# Side-chain swaps in a minibinder against a Rikenella AhpC/TSA family protein

The target was an AhpC/TSA family protein from Rikenella.

Target sequence: MTFRNKIGLFYLLACCLLFSCHTPREDIGRIVGSTIVFPRQLITVSIGDDTSVPDTLALIKLVTYIDSDGCDDCSLKILRTWRGFVAEMDSVPSNIECVFIFAPKRIENLKSGLHVHRFDLPVFYDPDGAFERSNPQLPANPLFHTFLLDRDNRVVLVGSPIGNPKMWELYKSTIARLVENGGILPKRDTYDTNCKYVCRDMIVKSFGQQKYHY

Starting binder: MSIDEQIDDTENELMTALQLYAIKSLMGGGDDSDEGLTEENKEEKREVKKEIKRLKKKLRRLERRKRRQQ

Structure prediction before any mutation:
Amino acid sequence: MTFRNKIGLFYLLACCLLFSCHTPREDIGRIVGSTIVFPRQLITVSIGDDTSVPDTLALIKLVTYIDSDGCDDCSLKILRTWRGFVAEMDSVPSNIECVFIFAPKRIENLKSGLHVHRFDLPVFYDPDGAFERSNPQLPANPLFHTFLLDRDNRVVLVGSPIGNPKMWELYKSTIARLVENGGILPKRDTYDTNCKYVCRDMIVKSFGQQKYHY
Amino acid sequence: MSIDEQIDDTENELMTALQLYAIKSLMGGGDDSDEGLTEENKEEKREVKKEIKRLKKKLRRLERRKRRQQ
């Protein structure tokens, strides 16, 4: 093989990487295990009675980010479904903070969307795209803008549980593991055999043998 | 590679495949149906489903081997 042939192959491979909007598998691999940063530019907004700041230091966080393109009325329609999801989560003994981040061009558009869709929970407003700049591992595809965080804000799952029973089963099993371990998934090693055993059983059971009654 | 490391690697591969399958199902309408998917996306989804089955089988074999070594 000549030196020029190896250089040509290298440029072809580099072009494929730069040209590609990464595959979904590559996106999952880049996001999972990364740390999510909540930049100080985020502003708390609420149209309801609860004006508390969303707790980005909770043991378990489910984060949904909706960018400026997703903040029109059609995209904000999902807020009613999310509000119902939060209410359902509050009825279960879990320590999950649901964090919502919206990036409409104007705060008035956010407040209007929240009102129209009866979304009375406190949320973050990102007026300047700071969330995306602080988290460059996030792809443009909004399917990857929902994720589950551990206590250190590391991503443990990516994907929305809304309208996705398979993803919701992963969420339930992973949340149970996080709760049992104080908000973290322990790395597998010889010192934590009991945690590893419980986690394996839950993963296998959640996908293979679960029956649904509805 | 130890049996525990093989189990851990297999669980990580399985979790990635499960997330991928769930996300690919959303691209086509949010269920197991192939409605609204391109033929390429349908094939990719089927291949991930086969991978999930293979990884579950592998994990069961590894768990049995670990029990026999104890």
């Amino acid at each position: 093989m000549t030196f020029r042939n190896k250089i040509g192959l290298f440029y072809l491979l580099a072009c494929c990487l730069l040209f590609s909007c990464h595959t979904p598998r590559e996106d999952i691999g880049r996001i999972v295990g990364s740390t999510i940063v909540f930049p100080r530019q985020l502003i708390t907004v609420s149209i309801g009675d609860d004006t508390s700041v969303p707790d980005t230091l909770a043991l378990i966080k489910l984060v949904t980010y909706i960018d400026s393109d997703g903040c029109d009325d059609c995209s904000l329609k999902i807020l009613r479904t999310w509000r119902g999801f939060v209410a359902e989560m509050d009825s279960v003994p879990s320590n999950i903070e649901c964090v919502f981040i919206f990036a409409p061009k104007r705060i008035e558009n956010l407040k209007s969307g929240l009102h129209v869709h009866r979304f009375d929970l406190p949320v973050f407003y990102d007026p300047d795209g700071a969330f995306e700049r602080s988290n460059p591992q996030l792809p443009a595809n909004p399917l990857f803008h929902t994720f589950l965080l551990d206590r250190d804000n590391r991503v443990v799952l990516v994907g929305s549980p809304i309208g996705n029973p398979k993803m919701w089963e992963l969420y339930k099993s992973t949340i149970a593991r996080l709760v049992e371990n104080g908000g973290i998934l322990p790395k597998r090693d010889t010192y934590d055999t009991n945690c590893k055993y419980v986690c394996r059983d839950m993963i296998v059971k959640s996908f293979g043998q679960q029956k649904y009654h509805y | 590679m130890s049996i525990d490391e093989q189990i851990d690697d297999t669980e990580n591969e399985l979790m990635t495949a499960l997330q991928l399958y769930a996300i690919k199902s959303l691209m086509g309408g949010g269920d197991d149906s192939d409605e609204g998917l391109t033929e390429e996306n349908k094939e990719e989804k089927r291949e991930v489903k086969k991978e999930i089955k293979r990884l579950k089988k592998k994990l069961r074999r590894l768990e049995r081997r670990k029990r026999r070594q104890q």

All structures and binding outcomes here were predictions, with no experimental measurements behind them.

## Step 1: K56->M

With K56->M engineered into its second helix, the binder was predicted to be a looser partner than the starting design, the initial reference. K56 had made no lasting contact. The methionine lay against target I203 in a shifted pose, where binder K49 reached target F207 but binder L26 left target L143. The new contacts may not have repaid that displacement, and the swap was dropped.

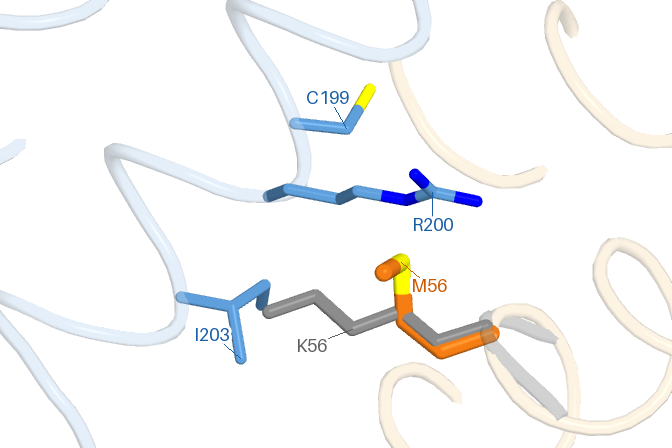
K56->M near target C199, R200 and I203, with the old binder laid onto the new pose, the old side chain gray, the new one orange and target residues blue. Dashes in these pictures mark polar contacts in a single prediction; only those that persist from model to model count as bonds in the text.

## Step 2: A22->G

A22->G, in the binder's first helix, appeared to impair predicted binding. The alanine had nestled against target K166 and M167, its backbone hydrogen-bonded to target N164. Glycine kept none of this, and the binder docked differently. Removing the methyl group probably cost both a close fit and some helix stability, so alanine stayed.

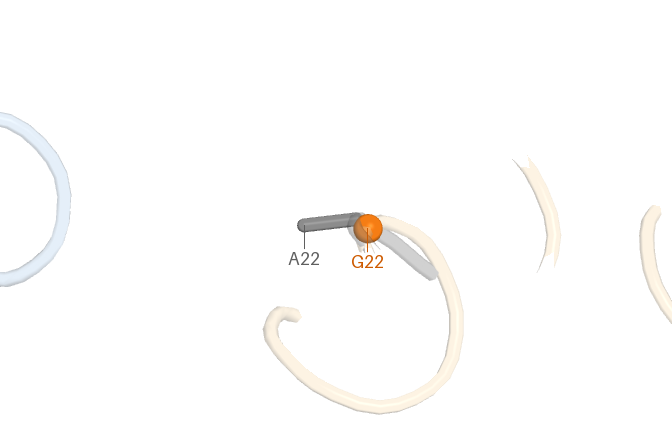
A22->G, with the old binder laid onto the new pose.

## Step 3: L20->Y

The first helix was modified through L20->Y, and computed affinity fell. Like the leucine, the tyrosine rested on target P24, R25 and I28, but the pose moved, and target R188 lost its packing with binder I7 and its salt bridge with binder E11. The larger ring found no new partner and perhaps fitted this spot less well. Leucine was retained.

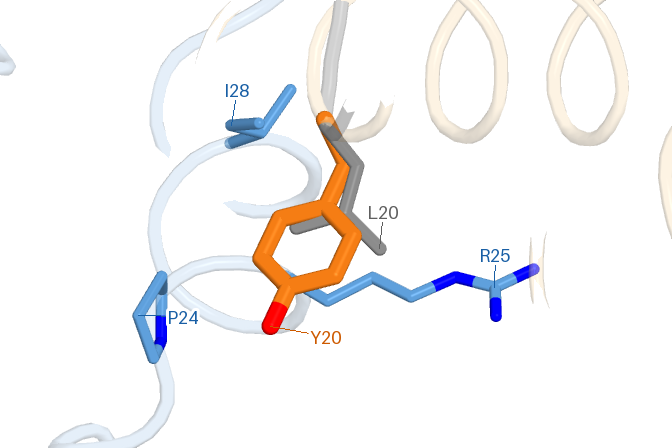
L20->Y beside target P24, R25 and I28.

## Step 4: L26->Y

L26->Y, late in the first helix, was flagged by the prediction as probably tighter than the reference. Tyrosine kept the leucine's partners, target L143 and N164, and its flat ring may have covered these loop residues better. Binder I7 and E11 again let go of target R188, so that loss alone was unlikely to explain step 3. This variant became the reference.

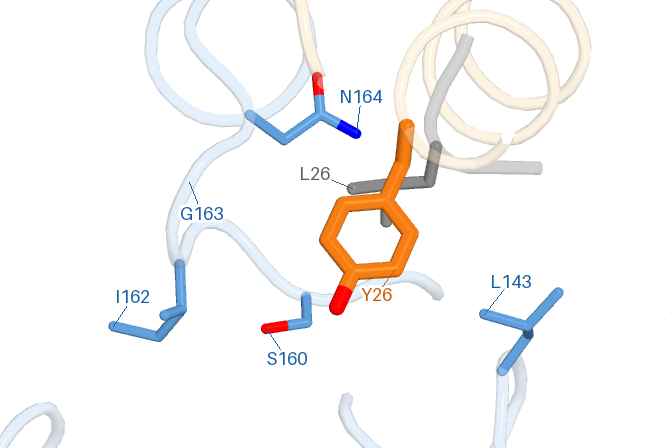
L26->Y with target L143, S160, I162, G163 and N164.

## Step 5: D8->K

For the D8->K variant, modelled binding deteriorated. In the new reference, D8, early in the first helix, lay against target R188 and formed a salt bridge with it. Lysine held no stable contact. The likely cause was the charge reversal, which replaced an attraction to the arginine with a like charge. D8 was kept.

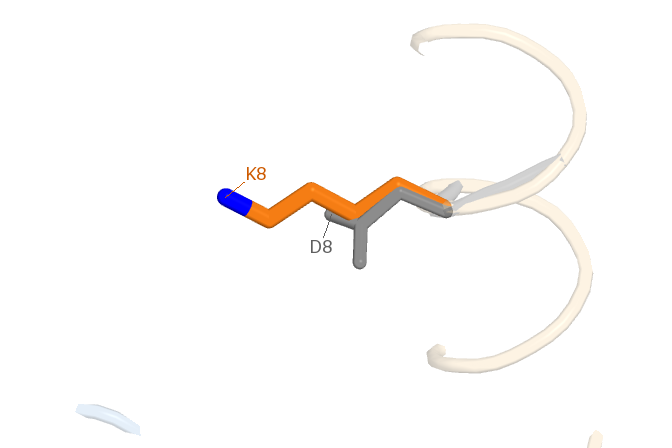
D8->K, with the old binder superposed on the new pose.

## Step 6: D32->T

With D32->T built into the loop between its helices, the binder was predicted to be an essentially unchanged partner. Threonine gave up the aspartate's salt bridge to target K166, while binder D8 gained a hydrogen bond to the backbone of target R188. Either the two changes offset each other or the bridge was worth little. The reference stood.

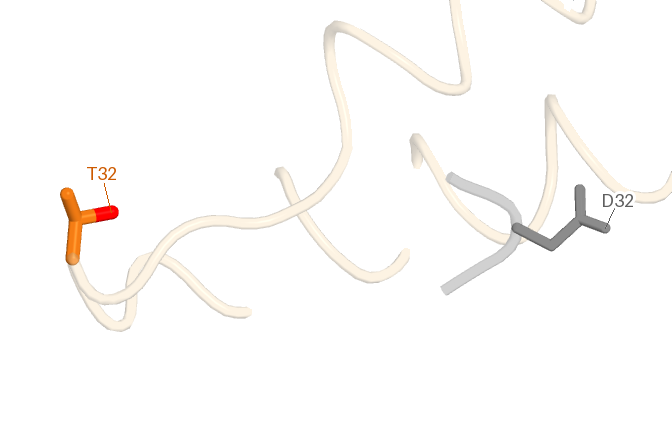
D32->T, with the old binder overlaid on the new pose.

## Step 7: Q19->W

Q19->W, midway along the first helix, appeared to impair predicted binding severely. The glutamine had fitted against target I28 and L157 and hydrogen-bonded to the backbone of target V158, in a strand. With tryptophan, the binder could not be placed reliably, so no new contacts could be trusted. The indole was plausibly too bulky for this site, and the swap was discarded.

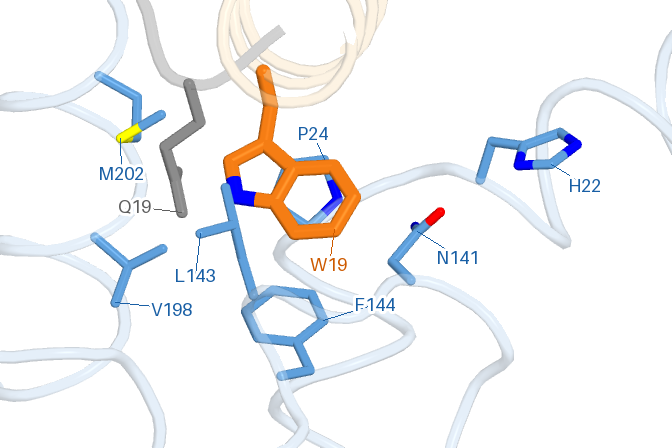
Q19->W with target H22, P24, N141, L143, F144, V198 and M202.

## Step 8: Q19->G

The same position was modified through Q19->G, and computed affinity held about steady. Glycine lost the hydrogen bond and only grazed target L157, V158, M167 and L170, with the binder in a different pose. Together with the tryptophan result, this suggested that excess bulk mattered more here than the hydrogen bond, although the new pose might have compensated for its loss. Q19 remained.

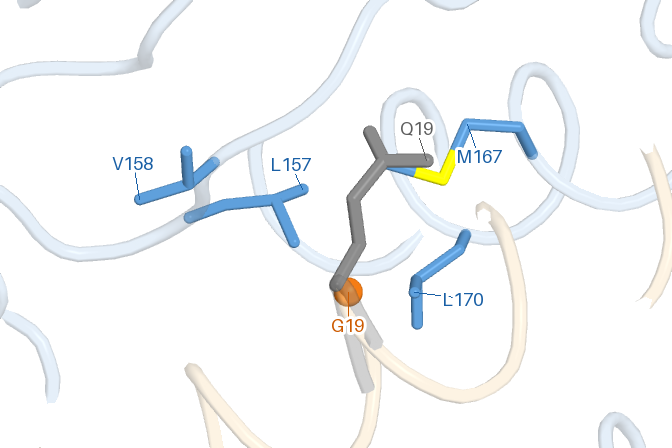
Q19->G near target L157, V158, M167 and L170, with the old binder laid onto the new pose.

## Step 9: Q70->S

Q70->S came out of the prediction as probably indistinguishable from the reference. Neither side chain engaged the target consistently, unsurprising for the binder's last residue. Binder E11 regained its salt bridge to target R188 without evident benefit, and the swap was not adopted.

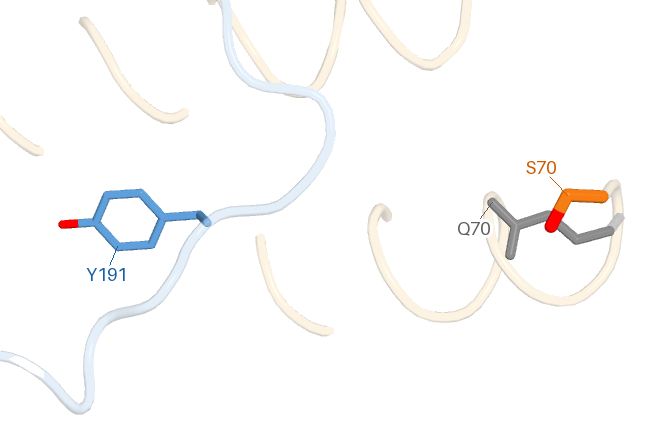
Q70->S with target Y191.

## Step 10: D9->W

For the D9->W variant, binding was predicted to deteriorate. D9, early in the first helix, had only brushed target R188; tryptophan found no regular partner, and the pose shifted. So light a contact hardly explained the result, though losing a negative charge near the arginine may have contributed. The aspartate stayed.

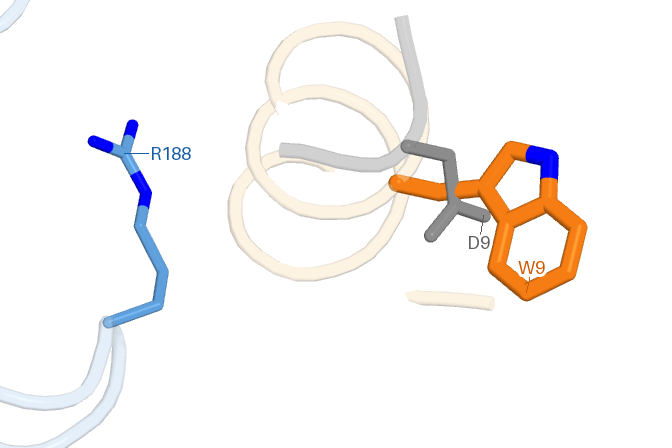
D9->W with target R188.

## Step 11: Y26->F

With Y26->F engineered in, the target was expected to find the binder much the same partner. The pose moved, but phenylalanine still leaned on target L143 and N164. The hydroxyl therefore seemed dispensable, pointing to the aromatic ring as the source of the gain over leucine. The reference kept Y26.

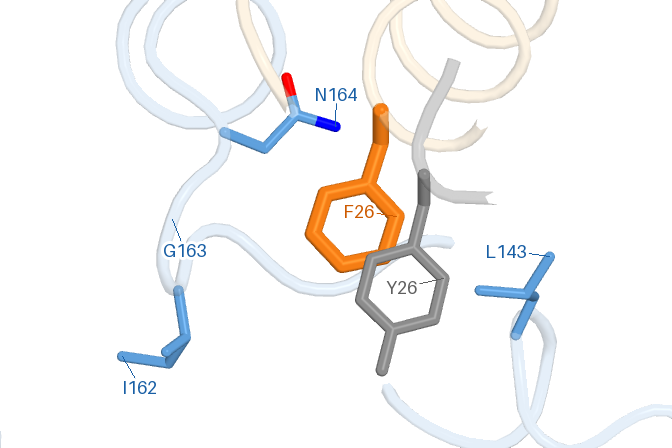
Y26->F with target L143, I162, G163 and N164.

## Step 12: T16->F

T16->F, in the first helix, appeared to improve predicted binding. Threonine had scarcely reached target R25 and I28, whereas phenylalanine lay across R25, I28 and G29 of that target helix. A glycine leaves room on a helix surface, which probably suited the ring.

The binder also resettled: its M15 met target L157 and L185, its E11 formed a salt bridge with target R177, and its D8 stopped packing against target R188. These changes may have shared in the gain. The variant, carrying F16 and Y26, became the reference.

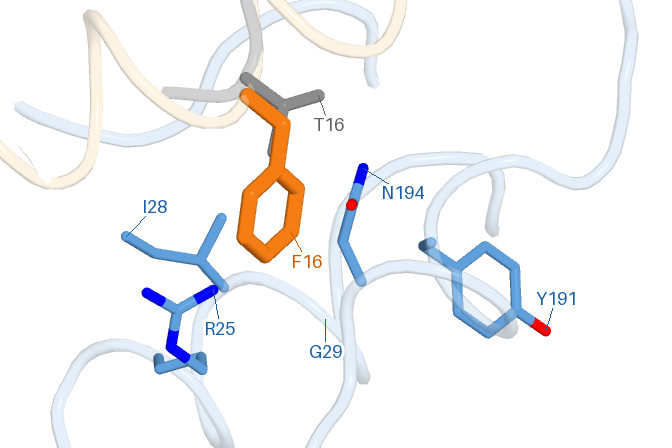
T16->F with target R25, I28, G29, Y191 and N194, the old binder laid onto the new pose.

## Step 13: T38->S

The binder's connecting loop was modified through T38->S, and modelled affinity stayed level. Neither residue made a persistent contact with the target, so the lost methyl group presumably had little to contribute. The reference was unchanged.

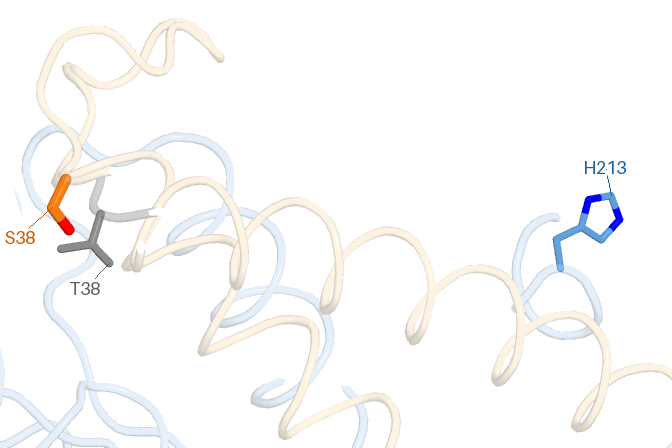
T38->S with target H213.

## Step 14: D32->E

D32->E, in the same loop, was flagged as probably on a par with the reference in predicted binding. Despite its matching charge, glutamate did not keep the salt bridge to target K166; in a shifted pose, binder D31 took it over. As with threonine, position 32 seemed to matter little, and the swap was set aside.

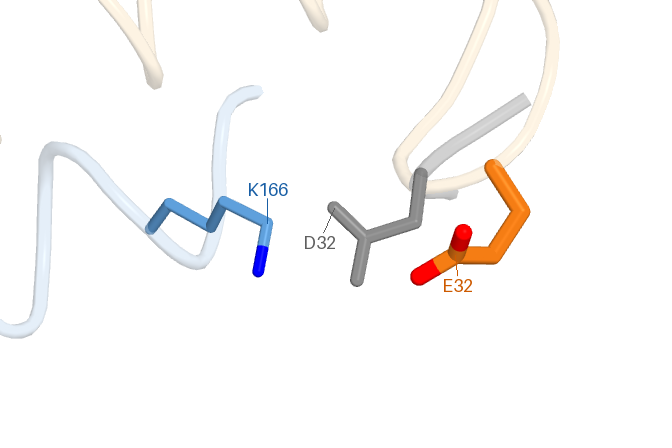
D32->E with target K166.

## Step 15: K24->L

For the K24->L variant, predicted binding improved. The lysine, on the first helix, had only skimmed target P24, while leucine settled against it. A branched hydrocarbon was probably a better match for the nonpolar proline ring than a flexible, charged side chain. The gain came even though binder D32 lost its salt bridge to target K166, and the swap was kept.

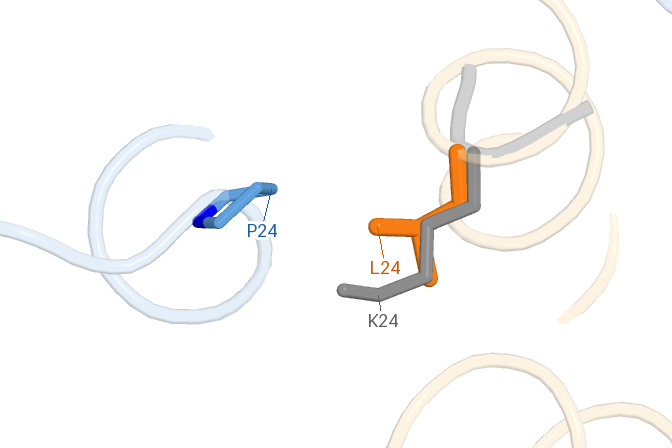
K24->L beside target P24.

## The final design

The best design combined T16->F, K24->L and L26->Y. It was predicted to bind far better than the start, with a confidently modelled interface.

Final binder: MSIDEQIDDTENELMFALQLYAILSYMGGGDDSDEGLTEENKEEKREVKKEIKRLKKKLRRLERRKRRQQ

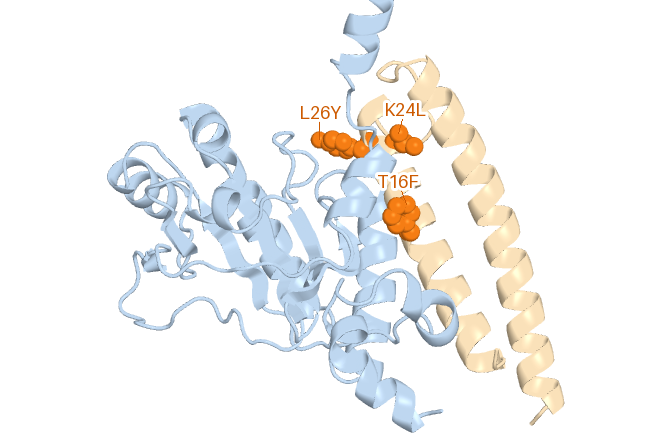
The whole final complex, with the target pale blue, the binder pale orange and the side chains that differ from the start as orange spheres.

## What this target wants from a binder

The predictions favored a first helix that carried most of the interface and covered the target with well-fitted hydrophobic side chains. That meant an aromatic ring at binder position 16 over target R25, I28 and G29, leucine at 24 against target P24, and tyrosine or phenylalanine at 26 against target L143 and N164. Binder M15, L18, I23 and M27 added nonpolar packing, though they were never varied.

Size had to suit the site. In the binder, alanine was favored over glycine at 22 and leucine over tyrosine at 20, while position 19 accepted glutamine or glycine but fared very poorly with tryptophan.

The predictions also favored keeping the aspartates at binder positions 8 and 9, near target R188, and avoiding lysine at 8, tryptophan at 9 and methionine at 56. The swaps tried in the binder's loop and at its C-terminus made little predicted difference, even when they broke a salt bridge.